How does a small helical protein hold on to a surface that is greasy in the middle and charged around the edge? A buried side chain must be oily and well fitted. One near the rim may need to answer a charge, and a side chain that suits one zone can fail in the other. The target here is Protein C10 from Neoptera, perhaps only one domain of it, and the binder is a 70-residue minibinder. Every structure and every verdict below comes from a predictive model; no experiment has tested any of them.

Target sequence: MTGLPIFTPEIAKAVLTDILTALNTPENTQKLTEAKENSGNEMLKMMQFVFPIVVQIEMDVIKNYGFSESREGTVQFVKLLRTLEREDPEVAQLHSQVRSYFLPPVLNSHINCSTEASL

Starting binder: MSEAAYLQLVQNAEDFFDIPVLNKREGRALRRALRKLRRQVRRSGLSGREKRRILRATRRVLRMVDDYLN

Predicted structure:
């Protein structure tokens, strides 16, 4: 029998805010900028260089909220977010901001993106 | 690019399919990226054996993505 943590929209927003805070530290910003330069906004390269950095930051944060620090715990966390974002626009907005770190700009279409188009 | 590098890229693609719980639009983008990867492998200077191994691995991930998209 497995128990899932109680995951309210309020908790989801707190977790996502913590993830965004961690992504925006000078150290992580430097890492992510370098990885994005190596990627050239190519999806396969972003999956290779950028995505693992973001996943590790997510794992580091979600462990403090009762999720395992693992691939399985991260999948569980994201599945809960996907459910909540359908019913809570603030969860959706925060989750979109996190996802924009590892998705190519074309997948983040019309969302207030002013970054220079590449390719 | 070496066989090992290609196989790591295929593994990264599988993780990217599973971990962030893609929507259909993102899944289609991944499918396009994997098809591009297969073209790169076919045109590479790798041996036939190396190409077959990489193409088989990408086919497995493409099947997972196609099953999701259908």
């Amino acid at each position: 029998m497995t128990g899932l943590p109680i995951f309210t929209p309020e908790i989801a927003k707190a977790v996502l805010t913590d993830i965004l805070t961690a992504l925006n530290t000078p150290e992580n910003t430097q890492k992510l900028t370098e990885a994005k330069e190596n990627s050239g906004n190519e999806m396969l390269k972003m999956m290779q260089f950028v995505f693992p950095i973001v996943v590790q930051i997510e794992m580091d944060v979600i462990k403090n909220y009762g999720f395992s620090e693992s691939r399985e715990g991260t999948v569980q966390f994201v599945k809960l977010l996907r459910t909540l974002e359908r019913e809570d626009p603030e969860v959706a907005q925060l989750h979109s901001q996190v996802r924009s770190y590892f998705l190519p700009p074309v997948l983040n279409s019309h969302i207030n993106c002013s970054t220079e188009a590449s390719l | 690019m070496s066989e090992a590098a290609y196989l790591q890229l295929v593994q990264n693609a599988e993780d990217f399919f599973d971990i962030p719980v893609l929507n259909k639009r993102e899944g289609r983008a991944l499918r396009r990226a994997l098809r591009k990867l297969r073209r790169q492998v076919r045109r590479s200077g790798l041996s036939g054996r190396e190409k077959r191994r990489i193409l088989r691995a990408t086919r497995r991930v493409l099947r997972m993505v196609d099953d999701y998209l259908n």

In the starting model, helix 1 of the binder lays L9, A13, F16, I19 and P20 over a target patch that includes L44, M47, F51 and F102. Binder helix 2 adds L30, A33 and L37, while its E26 and K36 pair with the target's R82, R99 and E42. Helix 3 stays away from the target. This design is the first incumbent.

## F16H, L22F, E26D

Can the binder's F16 give way to histidine while two neighbors change? F16, on helix 1, packs against the target's M43, M47, F51, F102 and L103. L22, in the loop, only brushes R82 and R99, and E26, on helix 2, forms salt bridges with those two arginines and rests on L103. The swaps are F16H, L22F and E26D.

The calculation strongly disfavors the variant, and the incumbent stays. The model finds no reliable placement for it, so there are no new contacts to read. Histidine is more polar than phenylalanine, which may suit this oily pocket poorly, but the three swaps can't be separated.

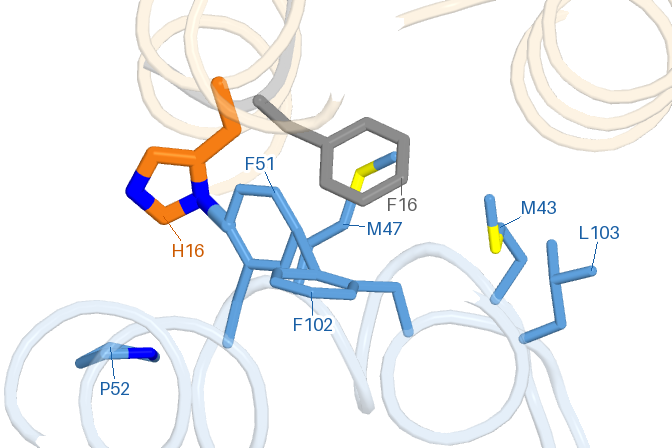
F16H on the binder, old side chain gray and new one orange, with the target's M43, M47, F51, P52, F102 and L103 in blue. Dashes in these pictures mark polar contacts in a single prediction; the text goes by what most predictions agree on, which may be fewer bonds.

## D18K, L30H, L46N

What happens when a binder acid beside a target arginine becomes a base? D18, on helix 1, forms a salt bridge with the target's R71. L30, on helix 2, packs on M47, and L46, in a loop, has no lasting contact. The swaps are D18K, L30H and L46N.

This variant is favored by the calculation, plainly, and becomes the incumbent. K18 now sits near R71 with the same charge, which should not help by itself. H30 still covers M47. Elsewhere, L9 reaches M47, the N12 side chain hydrogen-bonds to the backbone of M47, and D15 meets F51. Those gains may outweigh the lost salt bridge, though no single swap can be credited.

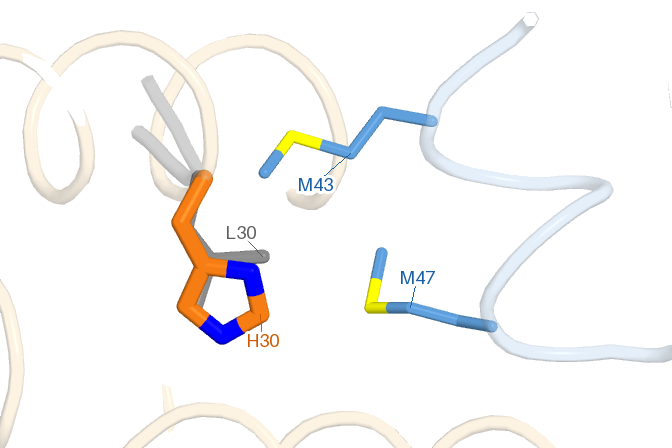
L30H on the binder, with the target's M43 and M47.

## E14P, E26G, A29G

How much do the binder's helices depend on residues that favor helical structure? E14 skims the target's R71 from helix 1. On helix 2, E26 pairs with R99 and leans on L107, while A29 packs on M43. The swaps are E14P, E26G and A29G.

The verdict is strongly disfavored, so the incumbent remains. No dependable pose emerges. Proline and glycine are both poor helix formers, so weakened helices are a plausible cause; the loss of E26's charge could contribute too.

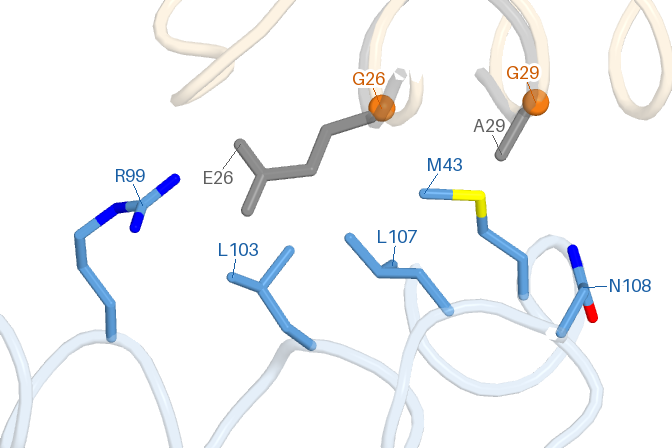
E26G and A29G, with the variant laid onto the earlier design's pose, near the target's M43, R99, L103, L107 and N108.

## V21R, L22E, A29M, K36F

Can the loop between the binder's first two helices carry charge? There, V21 packs on the target's R82 and L22 grazes R99 and L103. On helix 2, A29 touches M43, and K36 packs on L44 while pairing with E42. The swaps are V21R, L22E, A29M and K36F.

By a wide margin, the calculation disfavors this variant, and the incumbent is kept. Again the model can't settle on a way to dock it. R21 would bring a positive charge toward the target's R82, a likely source of repulsion, but four swaps at once leave the cause open.

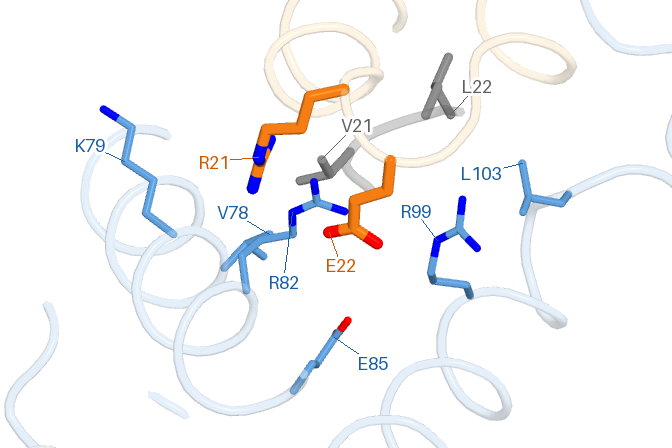
V21R and L22E, with the variant laid onto the earlier design's pose, near the target's V78, K79, R82, E85, R99 and L103.

## F16I, R25D, E26D, H30Y

If F16 stays oily but loses its ring, does the pocket still accept it? F16 fills the space among the target's M43, M47, F51, F102 and L103. On helix 2, the R25 side chain hydrogen-bonds to the backbone of V106, E26 pairs with R99 and packs on L107, and H30 covers M47. The swaps are F16I, R25D, E26D and H30Y.

The answer comes back strongly disfavored, and the incumbent holds. The placement is too uncertain to yield contacts. Isoleucine is smaller than phenylalanine and may fill the pocket less well, although any of the other swaps could share the blame.

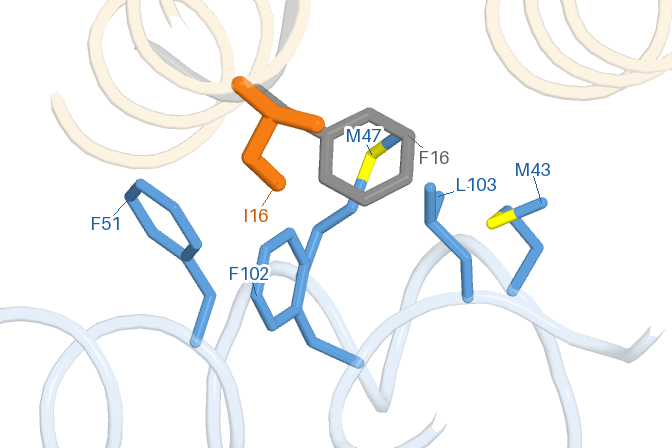
F16I on the binder, with the target's M43, M47, F51, F102 and L103.

## N12Y, A29Y

Is there room for two tyrosines, one on each binder helix that faces the target? The N12 side chain hydrogen-bonds to the backbone of the target's M47, and A29 packs on M43. The swaps are N12Y and A29Y.

Strongly disfavored by the calculation, this variant leaves the incumbent in place. Y12 packs on F51 and P52. Y29 keeps M43, adds P104 and L107, and hydrogen-bonds to the backbone of N41. Yet the whole binder shifts, and F16 loses M43 and M47. Two bulky rings in place of smaller side chains may force that move, so new contacts are not always a net gain.

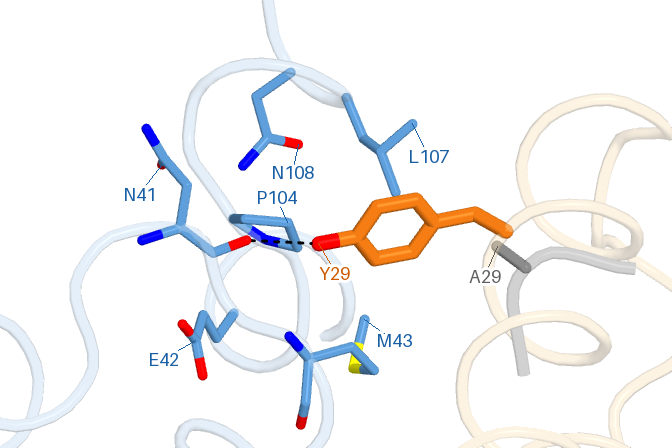
A29Y on the binder, with the target's N41, E42, M43, P104, L107 and N108.

## L9E, L37Q

Would polar side chains serve at the binder's outer leucines? L9, on helix 1, packs on the target's L44, M47 and Q48; L37, on helix 2, packs on L44. The swaps are L9E and L37Q.

The calculation disfavors the pair strongly, and the incumbent stands. E9 finds a salt bridge with the target's K45, and Q37 still touches L44. The pose shifts, however, costing N12 its hydrogen bond to M47 and F16 its contact with M43. A charged glutamate is probably a poor match for the oily surface that L9 covers, even with a lysine nearby.

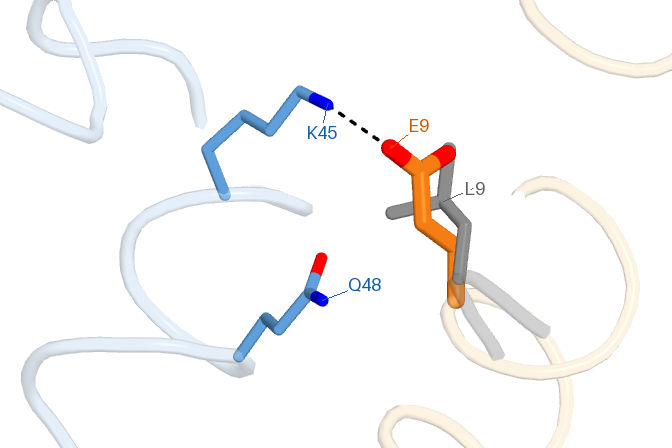
L9E, with the old binder laid onto the new pose, near the target's K45 and Q48.

## D15F, P20V

Which matters more at position 15 of the binder, a charge for the rim or a ring for the center? D15 forms a salt bridge with the target's R71 and packs on F51. P20, at the end of helix 1, packs on F51 and F102, and its backbone hydrogen-bonds to R99. The swaps are D15F and P20V.

Here the variant is strongly favored and becomes the incumbent. F15 spreads over F51, V55, M59, R71, T74 and V75. V20 keeps the backbone bond to R99 and packs on F102 and L103. A large oily ring suits this mostly oily patch, which may repay the lost salt bridge, though P20V could also contribute.

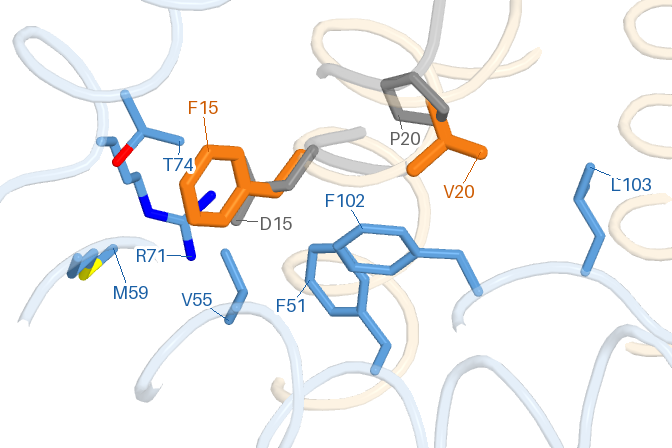
D15F and P20V on the binder, with the target's F51, V55, M59, R71, T74, F102 and L103.

## A13R, H30W, K36R

Can the binder take larger side chains along both helices, and is one base as good as another at position 36? A13 and H30 both pack on the target's M47, while K36 pairs with E42 and touches L44. The swaps are A13R, H30W and K36R.

Strong disfavor is the result, with no change of incumbent. R13 and W30 still reach M47, and W30 adds F51. R36 keeps its positive charge but loses the pairing with E42. The pose shifts and L9 gives up L44, M47 and Q48. Crowding by the larger side chains is a reasonable guess, not an isolated cause.

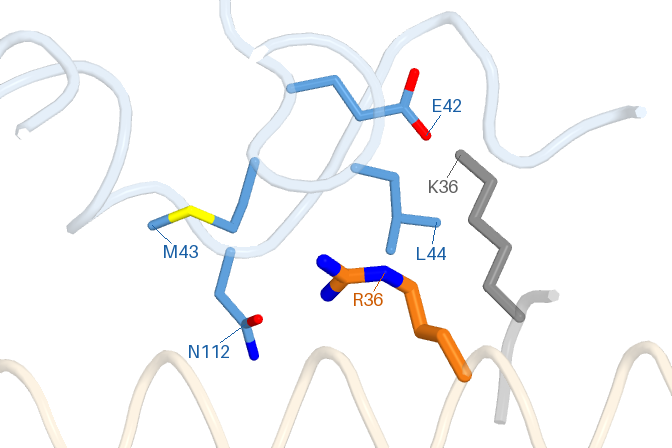
K36R on the binder, with the target's E42, M43, L44 and N112.

## H30N, L37F

What do two modest changes on helix 2 do? The binder's H30 packs on the target's M47, and L37 packs on L44. The swaps are H30N and L37F.

They are strongly disfavored together, and the incumbent survives. N30 hardly reaches M47, while F37 still covers L44. F16 and E26 gain L103, but L9 loses L44. Asparagine is small and polar, so it may offer M47 too little; even so, the contacts don't fully explain so large a drop.

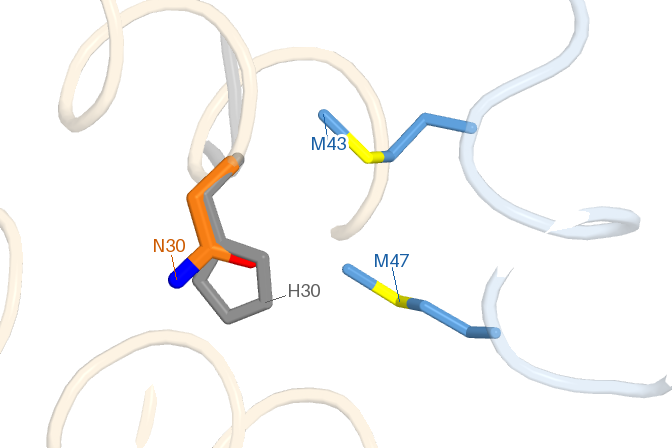
H30N on the binder, with the target's M43 and M47.

## L9A, V20W, V21S, R25K

Does a big ring at position 20 help if nearby side chains shrink? The binder's L9 covers the target's L44, M47 and Q48. V20 packs on F102 and L103, with a backbone hydrogen bond to R99; V21 makes one to R82; R25 grazes L107. The swaps are L9A, V20W, V21S and R25K.

The calculation comes down strongly against the variant, leaving the incumbent unchanged. W20 gathers F51, R99, F102 and L103, but the backbone bonds to R99 and R82 disappear. A9 only skims L44 and M47, and K36 loses its salt bridge with E42. Alanine's smaller oily surface may be part of the problem.

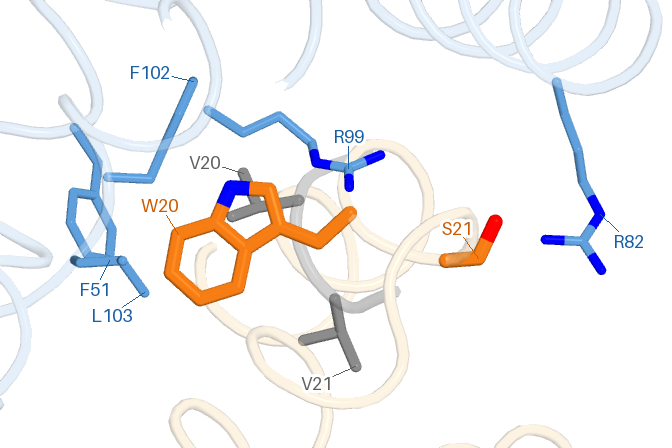
V20W and V21S on the binder, with the target's F51, R82, R99, F102 and L103.

## M1V, A13L, V21I, R25Q

Can the binder gain by adding oily bulk at positions 13 and 21? M1 lightly touches the target's Q48, A13 packs on M47, V21 makes its backbone bond to R82, and R25 skims L107. The swaps are M1V, A13L, V21I and R25Q.

This variant is plainly disfavored, and the incumbent continues. L13 packs on both L44 and M47, I21 keeps the bond to R82, and Q25 packs on L107. Meanwhile L9 loses L44, F16 loses M43 and H30 loses M47. The larger L13 may crowd its neighbors, but that remains an inference from a mixed set.

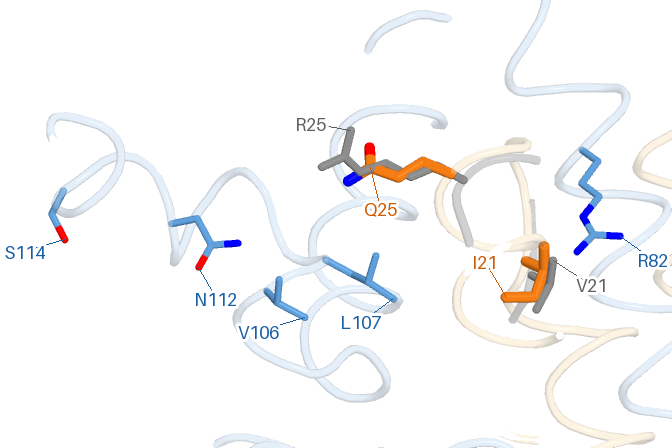
R25Q and V21I on the binder, with the target's R82, V106, L107, N112 and S114.

## L22G, H30T, T58V, L62F

What if the loop is trimmed, position 30 shrinks, and helix 3 becomes oilier? The binder's L22 packs on the target's R82 and R99, and H30 covers M47. T58 and L62, on helix 3, touch nothing on the target. The swaps are L22G, H30T, T58V and L62F.

Plainly favored by the calculation, the variant takes over as incumbent. G22 only brushes R99, T30 still packs on M47, and V58 and F62 remain off the target. E26 adds L103 and A33 adds M47. These small gains don't say which swap matters, and helix 3 could act only indirectly.

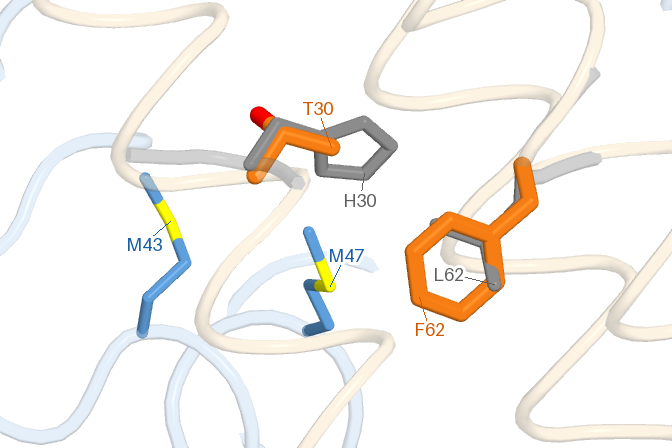
H30T and L62F on the binder, with the target's M43 and M47.

## E14Q, I19L, K36F

Are isoleucine and leucine interchangeable at position 19 of the binder? I19 packs on the target's F51, T74, V75 and V78. E14 grazes R71, and K36 pairs with E42 while packing on L44. The swaps are E14Q, I19L and K36F.

The calculation plainly disfavors the set, so the incumbent stays. L19 retains all four contacts and adds a backbone hydrogen bond to R82. Q14 loses its touch on R71, and F36 only skims L44. Phenylalanine can't answer E42's charge, which makes K36F a likely, though unproven, contributor.

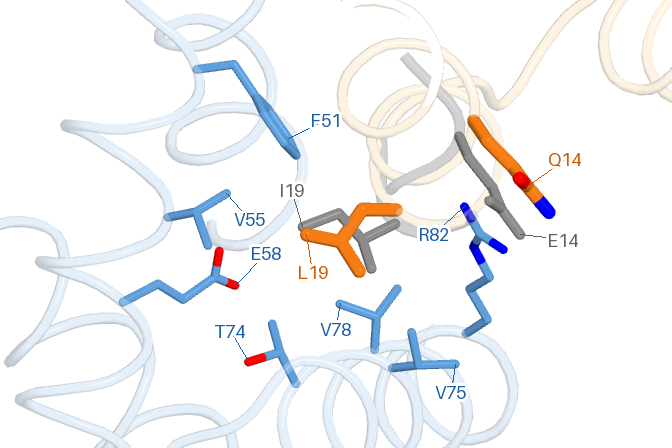
I19L and E14Q on the binder, with the target's F51, V55, E58, T74, V75, V78 and R82.

## L9S, F15T, E26Q

How much oily surface does binder helix 1 need? L9 packs on the target's L44, M47 and Q48, and F15 on F51, V55, M59, R71 and T74. E26, on helix 2, pairs with R99 and packs on L103. The swaps are L9S, F15T and E26Q.

Plain disfavor follows, and the incumbent is retained. S9 barely meets Q48, and T15 keeps only F51 and R71. Q26 holds L103 and hydrogen-bonds to the backbone of L107, but its salt bridge is gone. Serine and threonine are smaller and more polar than the residues they replace, a likely handicap here.

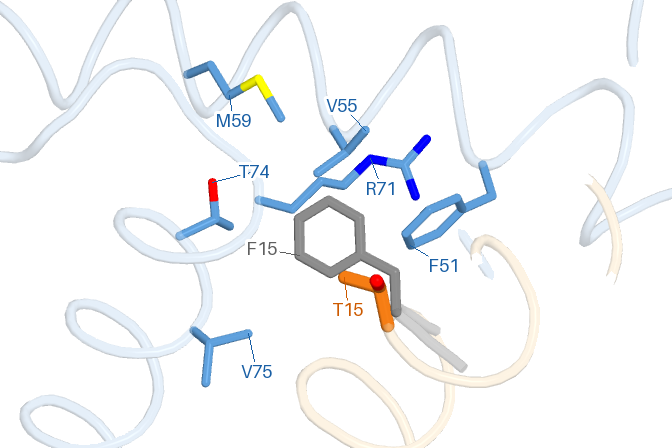
F15T on the binder, with the target's F51, V55, M59, R71, T74 and V75.

## F15L, R25K, A29E

Must position 15 of the binder carry a ring, or is a smaller oily side chain enough? F15 packs on the target's F51, V55, M59, R71 and T74, while R25 and A29 both pack on L107. The swaps are F15L, R25K and A29E.

The variant is neither favored nor disfavored by the calculation, and the incumbent is kept. L15 touches only F51 and R71, yet K25 and E29 hold L107 and the backbone of Q11 hydrogen-bonds to R71. Leucine's oily character may soften the loss of the ring, or another swap may compensate.

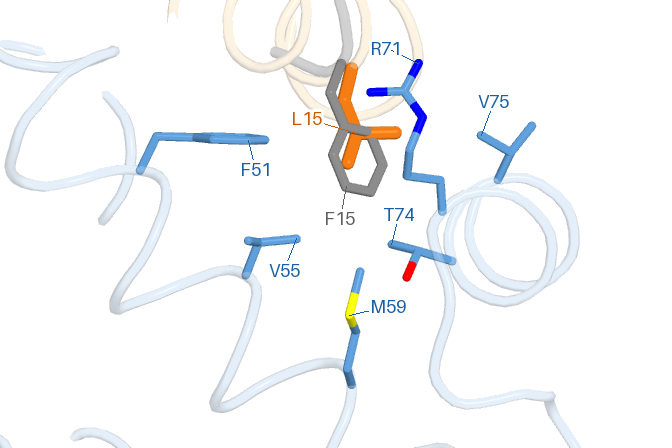
F15L on the binder, with the target's F51, V55, M59, R71, T74 and V75.

## The design that remains

The overall best is the variant with L22G, H30T, T58V and L62F, built on the earlier favored swaps. The calculation strongly favors it over the starting design.

Final binder: MSEAAYLQLVQNAEFFFKIVVGNKREGRATRRALRKLRRQVRRSGNSGREKRRILRAVRRVFRMVDDYLN

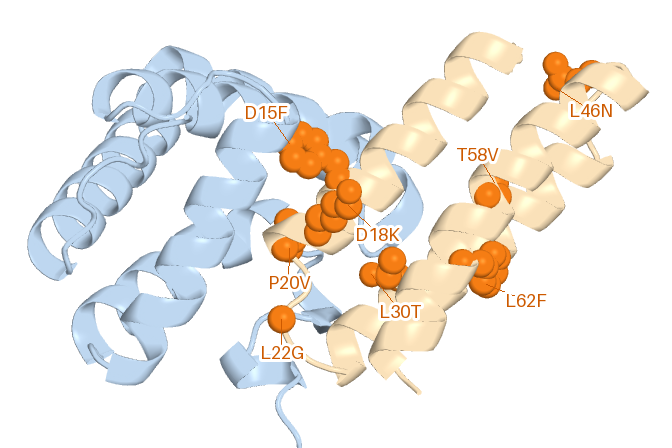
The whole final complex, with the target pale blue, the binder pale orange, and side chains that differ from the start shown as orange spheres.

## What this target wants from a binder

The predictions favor an oily face on helix 1. Leucine at 9 covers L44 and M47; glutamate, alanine and serine there all appear in disfavored variants. Phenylalanine at 16 fills the central pocket, and neither histidine nor isoleucine fares well in its groups. At 15, a large oily side chain looks best: phenylalanine arrives with the largest gain, leucine comes out even, and threonine falls in a disfavored set. Valine at 20 is favored over proline in company, while tryptophan is not favored there.

Around that face, charge should be placed with care. Keeping E26 near R99 and K36 near E42 is the safer choice, since every replacement tried at either position sits in a disfavored variant. Position 25 is more forgiving, as lysine appears in one even result.

Size matters too. A13 is best left small, and position 30 accepts threonine over M47 but not, in the sets tried, tyrosine, tryptophan or asparagine. Position 29 gives no simple rule: glycine, methionine and tyrosine accompany losses, yet glutamate is tolerated. Proline within helix 1 and bulky additions that shift the pose are best avoided. Because nearly all these swaps came in groups, each lesson is a lead to test alone, not a settled rule.